The binder covers a mostly helical surface on the VWFA domain of human calcium-activated chloride channel regulator 2, where exposed hydrophobic side chains lie among acidic, basic and amide groups. It is a minibinder of 67 residues.

Target sequence: VVCLVLDVSSKMAEADRLLQLQQAAEFYLMQIVEIHTFVGIASFDSKGEIRAQLHQINSNDDRKLLVSYLPTTVSAKTDISICSGLKKGFEVVEKLNGKAYGSVMILVTSGDDKLLGNCLPTVLSSGSTIHSIALGSSAAPNLEELSRLTGGLKFFVPDISNSNSMIDAFSRI

Starting binder sequence: RKYRDGVNPAVFDAVTDFFSDEEIDWLVERQLARQKAAGRGGLSEAQLEAKAFDLVLSYVRAYLARQ

Here is the predicted structure of the unmutated complex.
């Protein structure tokens, strides 16, 4: 069970970040995620939203449907709450069997979040694995710690990298 | 297919091992919409289509490299 947790704040309009996210997430959904996987999509700025409830991938039409739920615009909000995004990701995956244990979150964000500690105990106790992809020009130490503590991979995709850098991160998950 | 004429046939054949003709068209059309929404001025429709197909190639290349 996998949920994409995608930053849609106004910072995603910088340096083609939304475009790169759309391309890389499309790649993941169309080629990388395995058949029969349950996949959902959540997004966040200062609040979390569910974009797609869980869909099991049984055909390429299911993959196309999930791609159609990917964000196409950024919000006007500059502030982010990664905890609010993750909360929606947990709500999505818990629909399968009432728990997040063994689920995977793929978190893509334009910034670090100093308030991530507010949900850290909940995230750590969930048994979910958090892979993180940080976009931009600066380190994201709180995000990196979240991935490390949950056993997830961490990636940094600088603004000056080509579009393949985020595609390559998704290919390694 | 509008973008086939500028593409090495062997490269095109490799892409069609992973995506049907209809799926390639669908992916290219989606990428064109993204490029237009991002405000890509100064490129012709043909240039945007070529770049969109190159993205599909990048997906296939990235997939193969992880194996």
């Amino acid at each position: 069970v996998v949920c994409l947790v995608l930053d849609v704040s106004s910072k995603m309009a910088e340096a083609d970040r939304l475009l790169q996210l759309q391309q890389a997430a499309e790649f993941y959904l169309m080629q990388i995620v395995e058949i029969h996987t349950f996949v959902g999509i959540a997004s966040f700025d200062s609040k979390g939203e569910i974009r797609a409830q869980l869909h099991q991938i049984n055909s390429n039409d299911d993959r196309k449907l999930l791609v159609s739920y990917l964000p196409t615009t950024v919000s006007a909000k500059t502030d982010i709450s990664i905890c609010s995004g993750l909360k929606k990701g947990f709500e999505v995956v818990e629909k399968l069997n009432g728990k997040a244990y063994g689920s995977v979150m793929i978190l893509v964000t334009s910034g670090d979040d100093k308030l991530l500690g507010n949900c850290l105990p909940t995230v750590l106790s969930s048994g979910s694995t958090i892979h993180s992809i940080a976009l931009g020009s600066s380190a994201a130490p709180n995000l990196e710690e979240l991935s490390r503590l949950t056993g997830g991979l961490k990636f940094f995709v600088p603004d000056i990298s080509n579009s393949n850098s985020m595609i390559d991160a998704f290919s390694r998950i | 297919r509008k973008y086939r004429d500028g593409v090495n046939p062997a490269v095109f054949d490799a892409v069609t091992d992973f995506f049907s003709d209809e799926e390639i068209d669908w992916l290219v059309e989606r990428q064109l919409a993204r490029q237009k929404a991002a405000g890509r001025g100064g490129l012709s429709e043909a240039q945007l289509e070529a770049k969109a197909f190159d993205l599909v190639l990048s997906y296939v290349r990235a997939y193969l490299a992880r194996q």

The target's Gln23, Glu26 and Phe27 form the middle of this surface, with Asp16 and Leu19, Met30 and Val67, and Asn164 and Ile167 around them. All structures and binding outcomes here come from computation, and none has been measured.

## Mutant 1

What happens when the binder takes Arg4 to Asp, Arg30 to Gln and Val60 to Arg? Arg30, in helix 2, forms a salt bridge with target Glu26 and rests on Val67. Val60 grazes target Gln31, and Arg4 has no lasting contact.

The mutant underperforms the start in silico by a wide margin. Gln30 only brushes the old partners, and the other new residues engage nothing steadily. The lost charge pair may contribute, but the three edits cannot be separated.

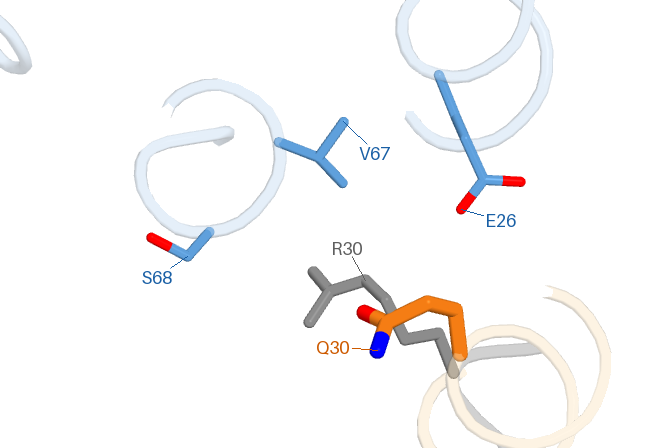
Arg30 to Gln, with the old side chain gray, the new one orange, and target Glu26, Val67 and Ser68 blue. Dashes in these pictures mark polar contacts in a single prediction; the text follows the consensus of the predictions, so the two can differ.

## Mutant 2

How does Trp26 to Tyr fare alongside Arg40 to Tyr? In helix 2, Trp26 lies against target Met30, Lys64 and Val67, while the loop residue Arg40 pairs with target Asp16.

The combination is predicted to be very damaging. The binder cannot be placed reliably, and either edit could be responsible.

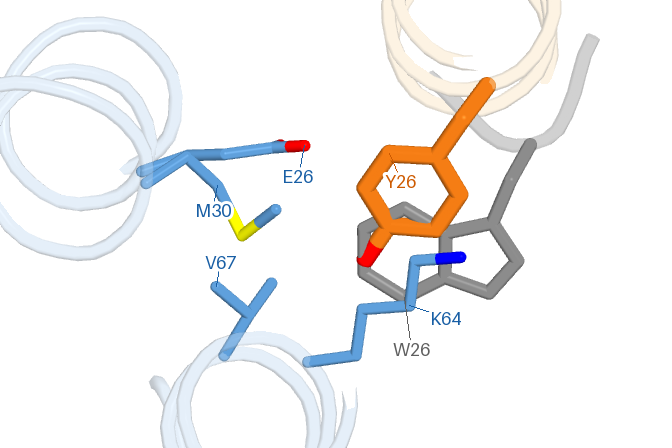
Trp26 to Tyr beside target Met30, Lys64 and Val67.

## Mutant 3

What does Trp26 to Tyr do alone, at that same patch?

It is expected to hurt badly, again leaving the binding geometry uncertain. This edit is enough to account for the previous result. Tyrosine probably covers the nonpolar patch less well than the larger indole ring.

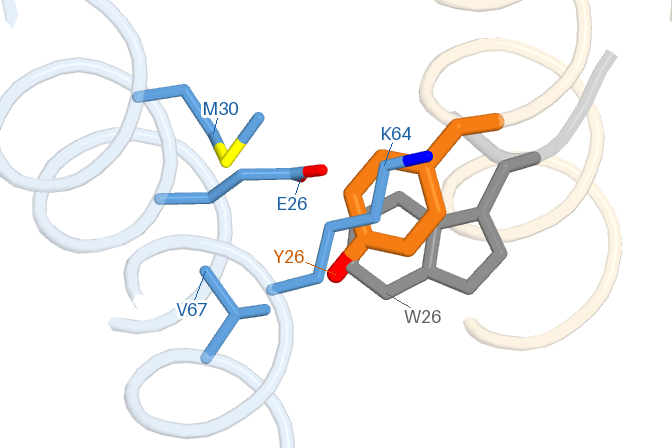
Trp26 to Tyr with target Glu26, Met30, Lys64 and Val67.

## Mutant 4

What follows from Glu23 to Asn, where the helix 2 glutamate touches and hydrogen-bonds to target Asn60?

This mutant falls far below the start in silico. No dependable arrangement emerges, so it is only an inference that glutamate's reach or charge matters.

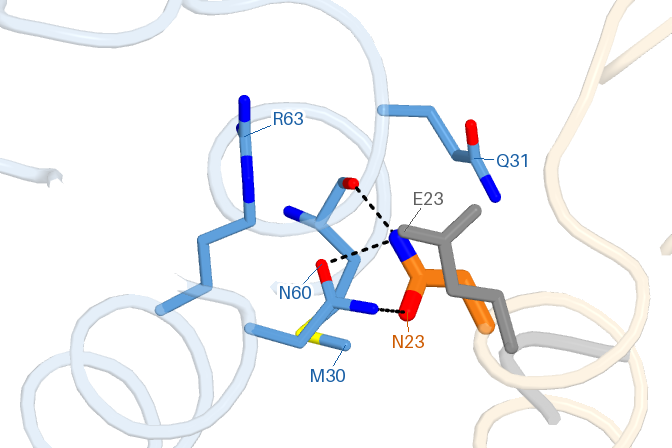
Glu23 to Asn near target Met30, Asn60 and Arg63, with the old binder overlaid on the new pose.

## Mutant 5

Leu55, in helix 3, leans on target Gln23. What is the effect of Leu55 to Val?

The edit is predicted to be advantageous and is carried forward in the best design so far. Valine touches the same glutamine, so the contacts do not explain the gain, though a smaller side chain may fit more easily.

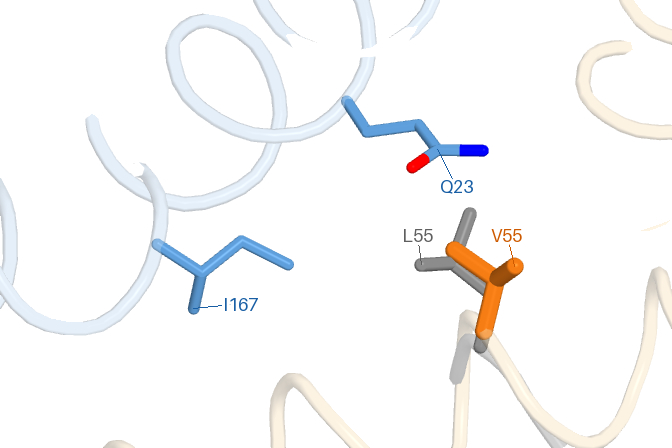
Leu55 to Val beside target Gln23 and Ile167.

## Mutant 6

What if Asn8 to Asp accompanies Arg40 to Tyr? Both sit in binder loops, Asn8 without a steady partner and Arg40 in a salt bridge with target Asp16.

Together they underperform the best design so far in silico. Tyr40 hydrogen-bonds to target Asp16 and touches Leu19, while Asp8 stays unengaged. The lost salt bridge or the binder's more negative charge could be the cost, but neither edit is isolated.

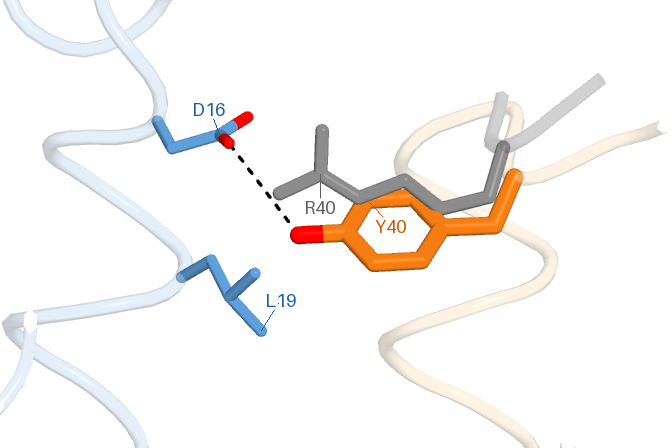
Arg40 to Tyr with target Asp16 and Leu19.

## Mutant 7

How do Arg30 to Gln, Arg34 to Trp and Val60 to Ile act together? Both helix 2 arginines pair with target Glu26. Arg30 also touches target Val67 and bonds to its backbone, Arg34 lies along target Leu19 and Gln22, and Val60 skims target Gln31.

The set is expected to hurt greatly, and no trustworthy placement results. Removing both positive partners of Glu26 is a plausible cause.

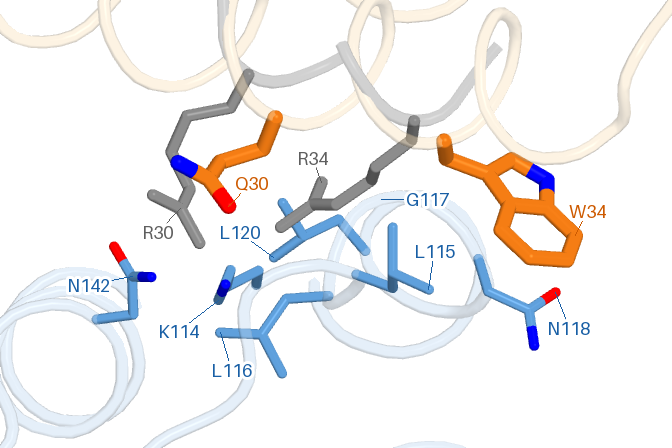
Arg34 to Trp and Arg30 to Gln with target Lys114, Leu116 and Asn118, the old binder superimposed on the new pose.

## Mutant 8

What about Trp26 to Tyr with Arg34 to Trp? Trp26 now contacts target Lys64 and Val67, and Arg34 meets target Leu19, Gln22 and Glu26.

The pair is predicted to be strongly damaging. Trp34 spreads over target Gln22, Gln23, Glu26, Val67 and Leu70, and Tyr26 touches Met30 and Lys64 on the target. However, binder Arg30 loses its salt bridge and binder Glu23 leaves target Asn60. The broad new contact apparently cannot offset these losses and an edit already harmful alone.

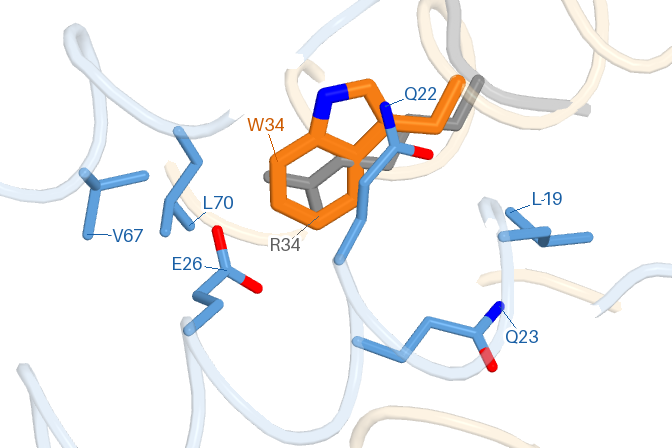
Arg34 to Trp among target Gln22, Gln23, Glu26, Val67 and Leu70.

## Mutant 9

What comes of Phe19 to Thr, Leu27 to Lys and Ala62 to Ile? The loop residue Phe19 rests on target Met30 and Gln31, Leu27 in helix 2 on target Glu26, and Ala62 in helix 3 on target Phe27.

In silico, the mutant underperforms severely. Its position on the target is uncertain, so a lost aromatic contact and crowding at Phe27 remain guesses.

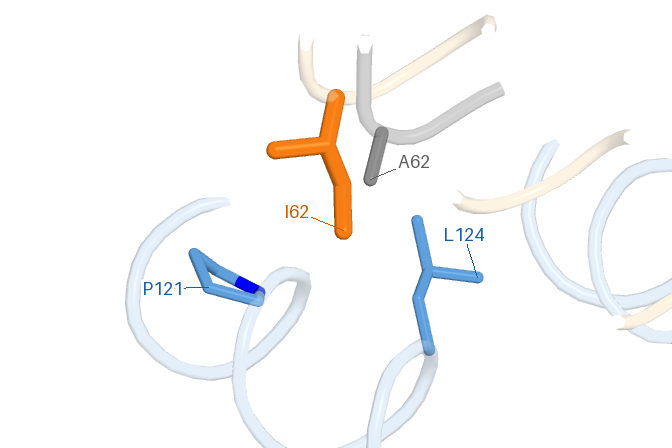
Ala62 to Ile near target Pro121 and Leu124, with the old binder overlaid on the new pose.

## Mutant 10

How does the binder respond to Tyr59 to Asn? This helix 3 tyrosine contacts target Gln23, Glu26, Phe27 and Ile167, and hydrogen-bonds to Glu26 and the Gln23 backbone.

The edit is expected to hurt a great deal. Asn59 keeps Phe27 and Ile167 and bonds to target Ser163 and Asn164, but binder Ala62 comes away from Phe27. Asparagine seems too short to span the site.

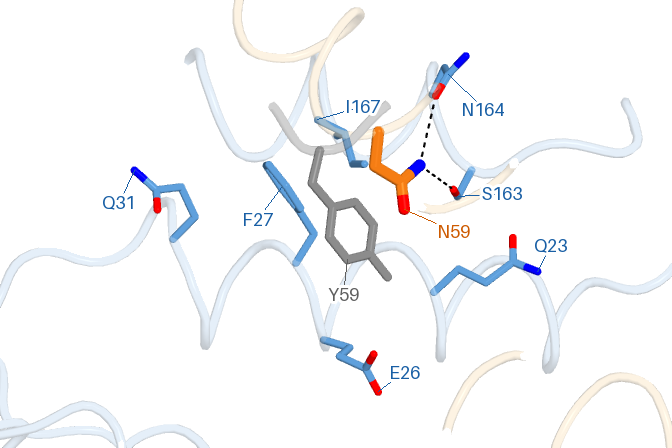
Tyr59 to Asn with target Gln23, Glu26, Phe27, Ser163, Asn164 and Ile167.

## Mutant 11

And Tyr59 to Arg, which offers a long, charged side chain to the same four target residues?

This too is predicted to be highly damaging, with no reliable model of the complex. Length and a charge complementary to Glu26 appear to be poor substitutes for an aromatic ring.

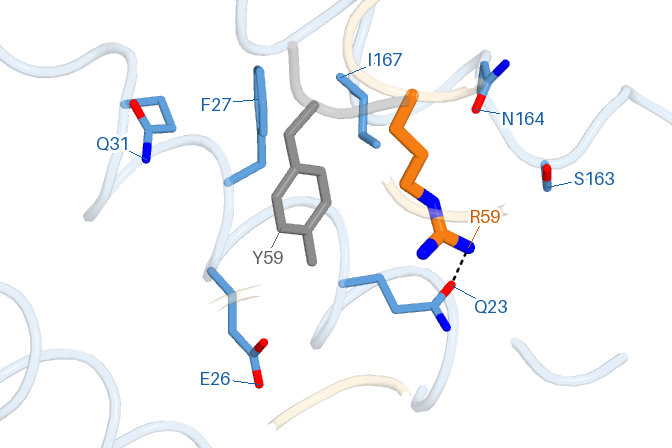
Tyr59 to Arg beside target Gln23, Glu26, Phe27 and Ile167.

## Mutant 12

The binder's Gln31, in helix 2, hydrogen-bonds to target Glu26. What does Gln31 to Leu do?

It underperforms the best design so far heavily in silico. Leu31 settles against target Gln23, and binder Gln35 and Ser58 gain hydrogen bonds. These probably fail to compensate for depriving the Glu26 carboxylate of a donor.

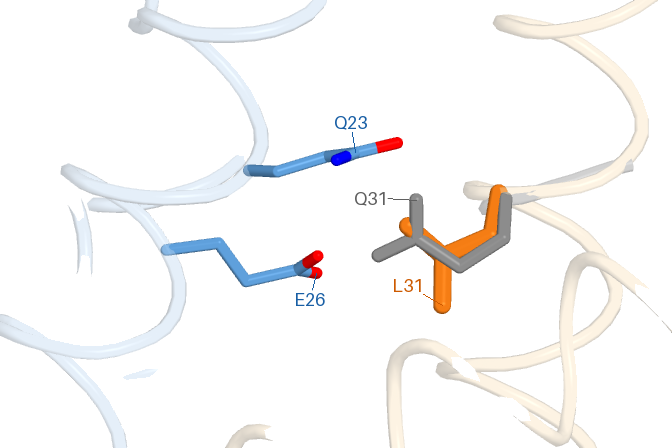
Binder Gln31 to Leu with target Gln23 and Glu26.

## Mutant 13

What happens when Arg40 to Tyr comes with Glu49 to Asn? Arg40 pairs with target Asp16, and Glu49, in helix 3, has no persistent contact.

This pair is expected to help, and both edits join Val55. Tyr40 lies against Asp16 and hydrogen-bonds to it, while binder Trp26 regains target Met30. Mutant 6 has the same tyrosine, so the companion edits seem to matter, although neither holds onto the target. One possibility is net charge, which is unchanged here and more negative there.

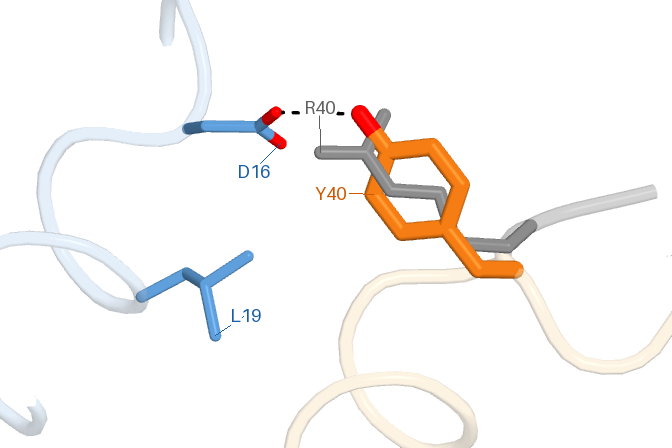
Arg40 to Tyr beside target Asp16 and Leu19.

## Mutant 14

Where does Arg34 to Thr lead? The arginine touches target Leu19, Gln22 and Glu26, forming a salt bridge with the last.

The edit is predicted to be tolerated, with about the same result, and is not kept. Thr34 retains Leu19 and Gln22, while binder Arg30 now also presses against Glu26. The second salt bridge may be dispensable while Arg30 remains.

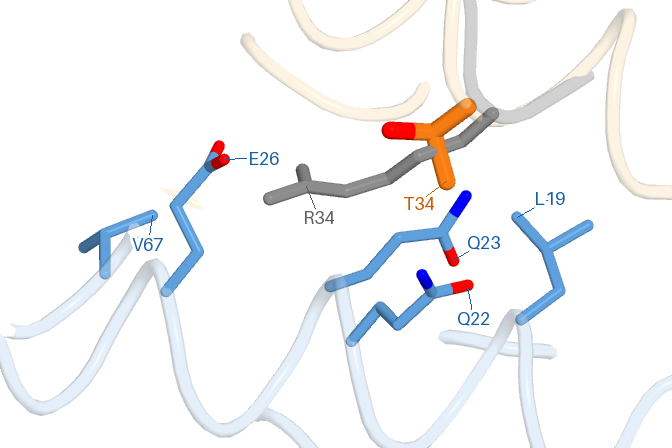
Arg34 to Thr with target Leu19, Gln22 and Glu26.

## Mutant 15

How do Tyr40 to Met and Ser58 to Lys fare? Tyr40 hydrogen-bonds to target Asp16, and Ser58, in helix 3, to target Asn164.

They are expected to hurt. Met40 only grazes target Leu19, and Lys58 touches Asn164 without bonding to it. Binder Tyr63 also leaves target Gln31, and binder Arg66 loses its bond to the target's Ser171 backbone. The missing hydrogen bonds may explain the decline, though each edit's share is unknown.

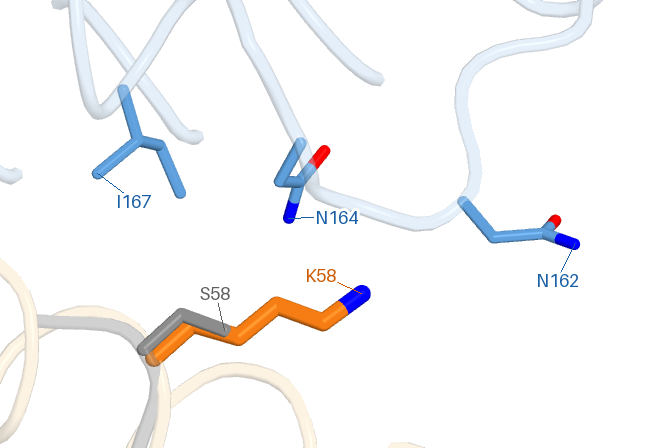
Ser58 to Lys near target Asn162, Asn164 and Ile167.

## Mutant 16

What results from Phe19 to Tyr, Ile24 to Thr and Gln35 to Leu? Phe19 rests on target Gln31, while the two helix 2 residues have no steady partners.

The mutant outperforms the best design so far in silico, and all three edits are kept. Tyr19 preserves the ring contact and adds a hydrogen bond to target Gln31. Thr24 stays unengaged, and Leu35 brushes target Leu19. The new bond is a reasonable explanation, but no variant tests it alone.

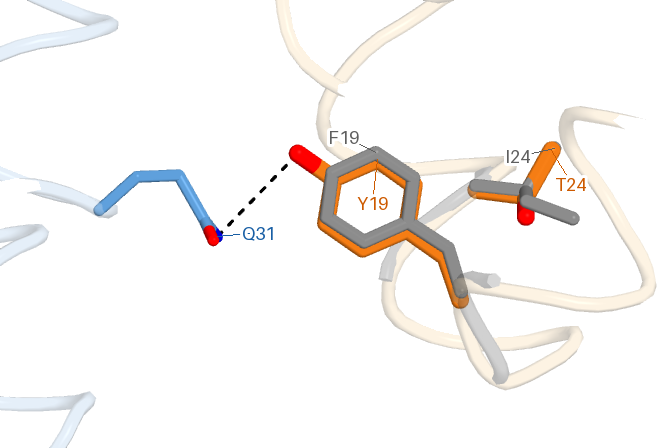
Phe19 to Tyr and Ile24 to Thr with target Gln31.

## Mutant 17

What is the effect of Leu35 to Trp, Ser58 to Asn and Tyr59 to Phe? Leu35 skims target Leu19, Ser58 bonds to target Asn164, and Tyr59 bonds to target Gln23 and Glu26.

The trio is predicted to be damaging and is dropped. Trp35 lies against Leu19, and Asn58 still bonds to Asn164. Phe59 keeps all four of tyrosine's neighbours but neither hydrogen bond, and binder Tyr19 loses its bond too. This suggests that the Tyr59 hydroxyl matters, though the other edits may contribute.

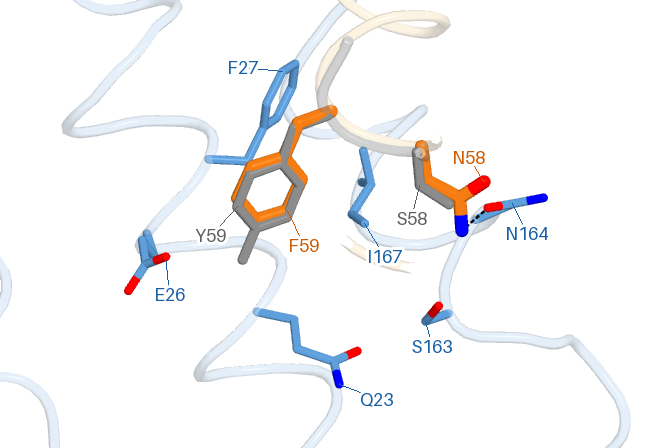
Tyr59 to Phe and Ser58 to Asn among target Gln23, Glu26, Phe27, Asn164 and Ile167.

## The design and its target

Mutant 16 is the best overall and far outperforms the start in silico, with a confidently predicted interface. It carries Phe19 to Tyr, Ile24 to Thr, Gln35 to Leu, Arg40 to Tyr, Glu49 to Asn and Leu55 to Val.

Final binder sequence: RKYRDGVNPAVFDAVTDFYSDEETDWLVERQLARLKAAGYGGLSEAQLNAKAFDVVLSYVRAYLARQ

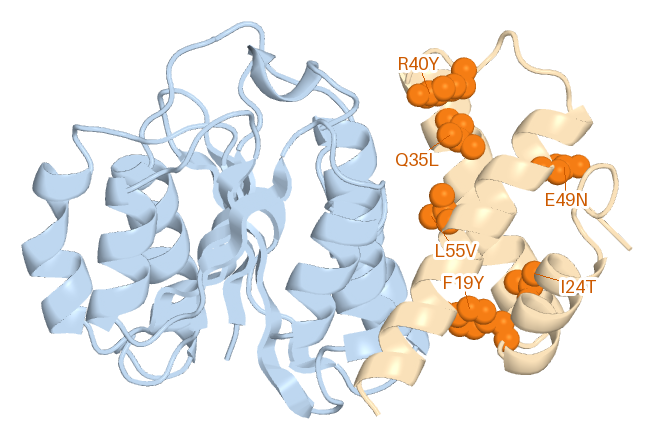
The final complex, with the target pale blue, the binder pale orange, and side chains that differ from the start as orange spheres.

The predictions favor two aromatic anchors on the binder: Trp26 over target Met30, Lys64 and Val67, and Tyr59 across target Gln23, Glu26, Phe27 and Ile167. They also favor polar partners for target Glu26, supplied by binder Arg30, Gln31 and the Tyr59 hydroxyl, while position 34 accepts either arginine or threonine.

Around this core, valine is preferred to leucine at binder position 55. The best model also has hydrogen bonds from Tyr19, Tyr40 and Ser58 to target Gln31, Asp16 and Asn164, respectively, although these positions are tested only in combinations.

The predictions argue against shrinking either anchor, putting arginine at 59, or exchanging binder Gln31 for leucine. They also disfavor asparagine in place of binder Glu23, even though that residue makes no steady contact in the final model. Extra bulk is not expected to help when it comes at the expense of the polar bonds around target Glu26.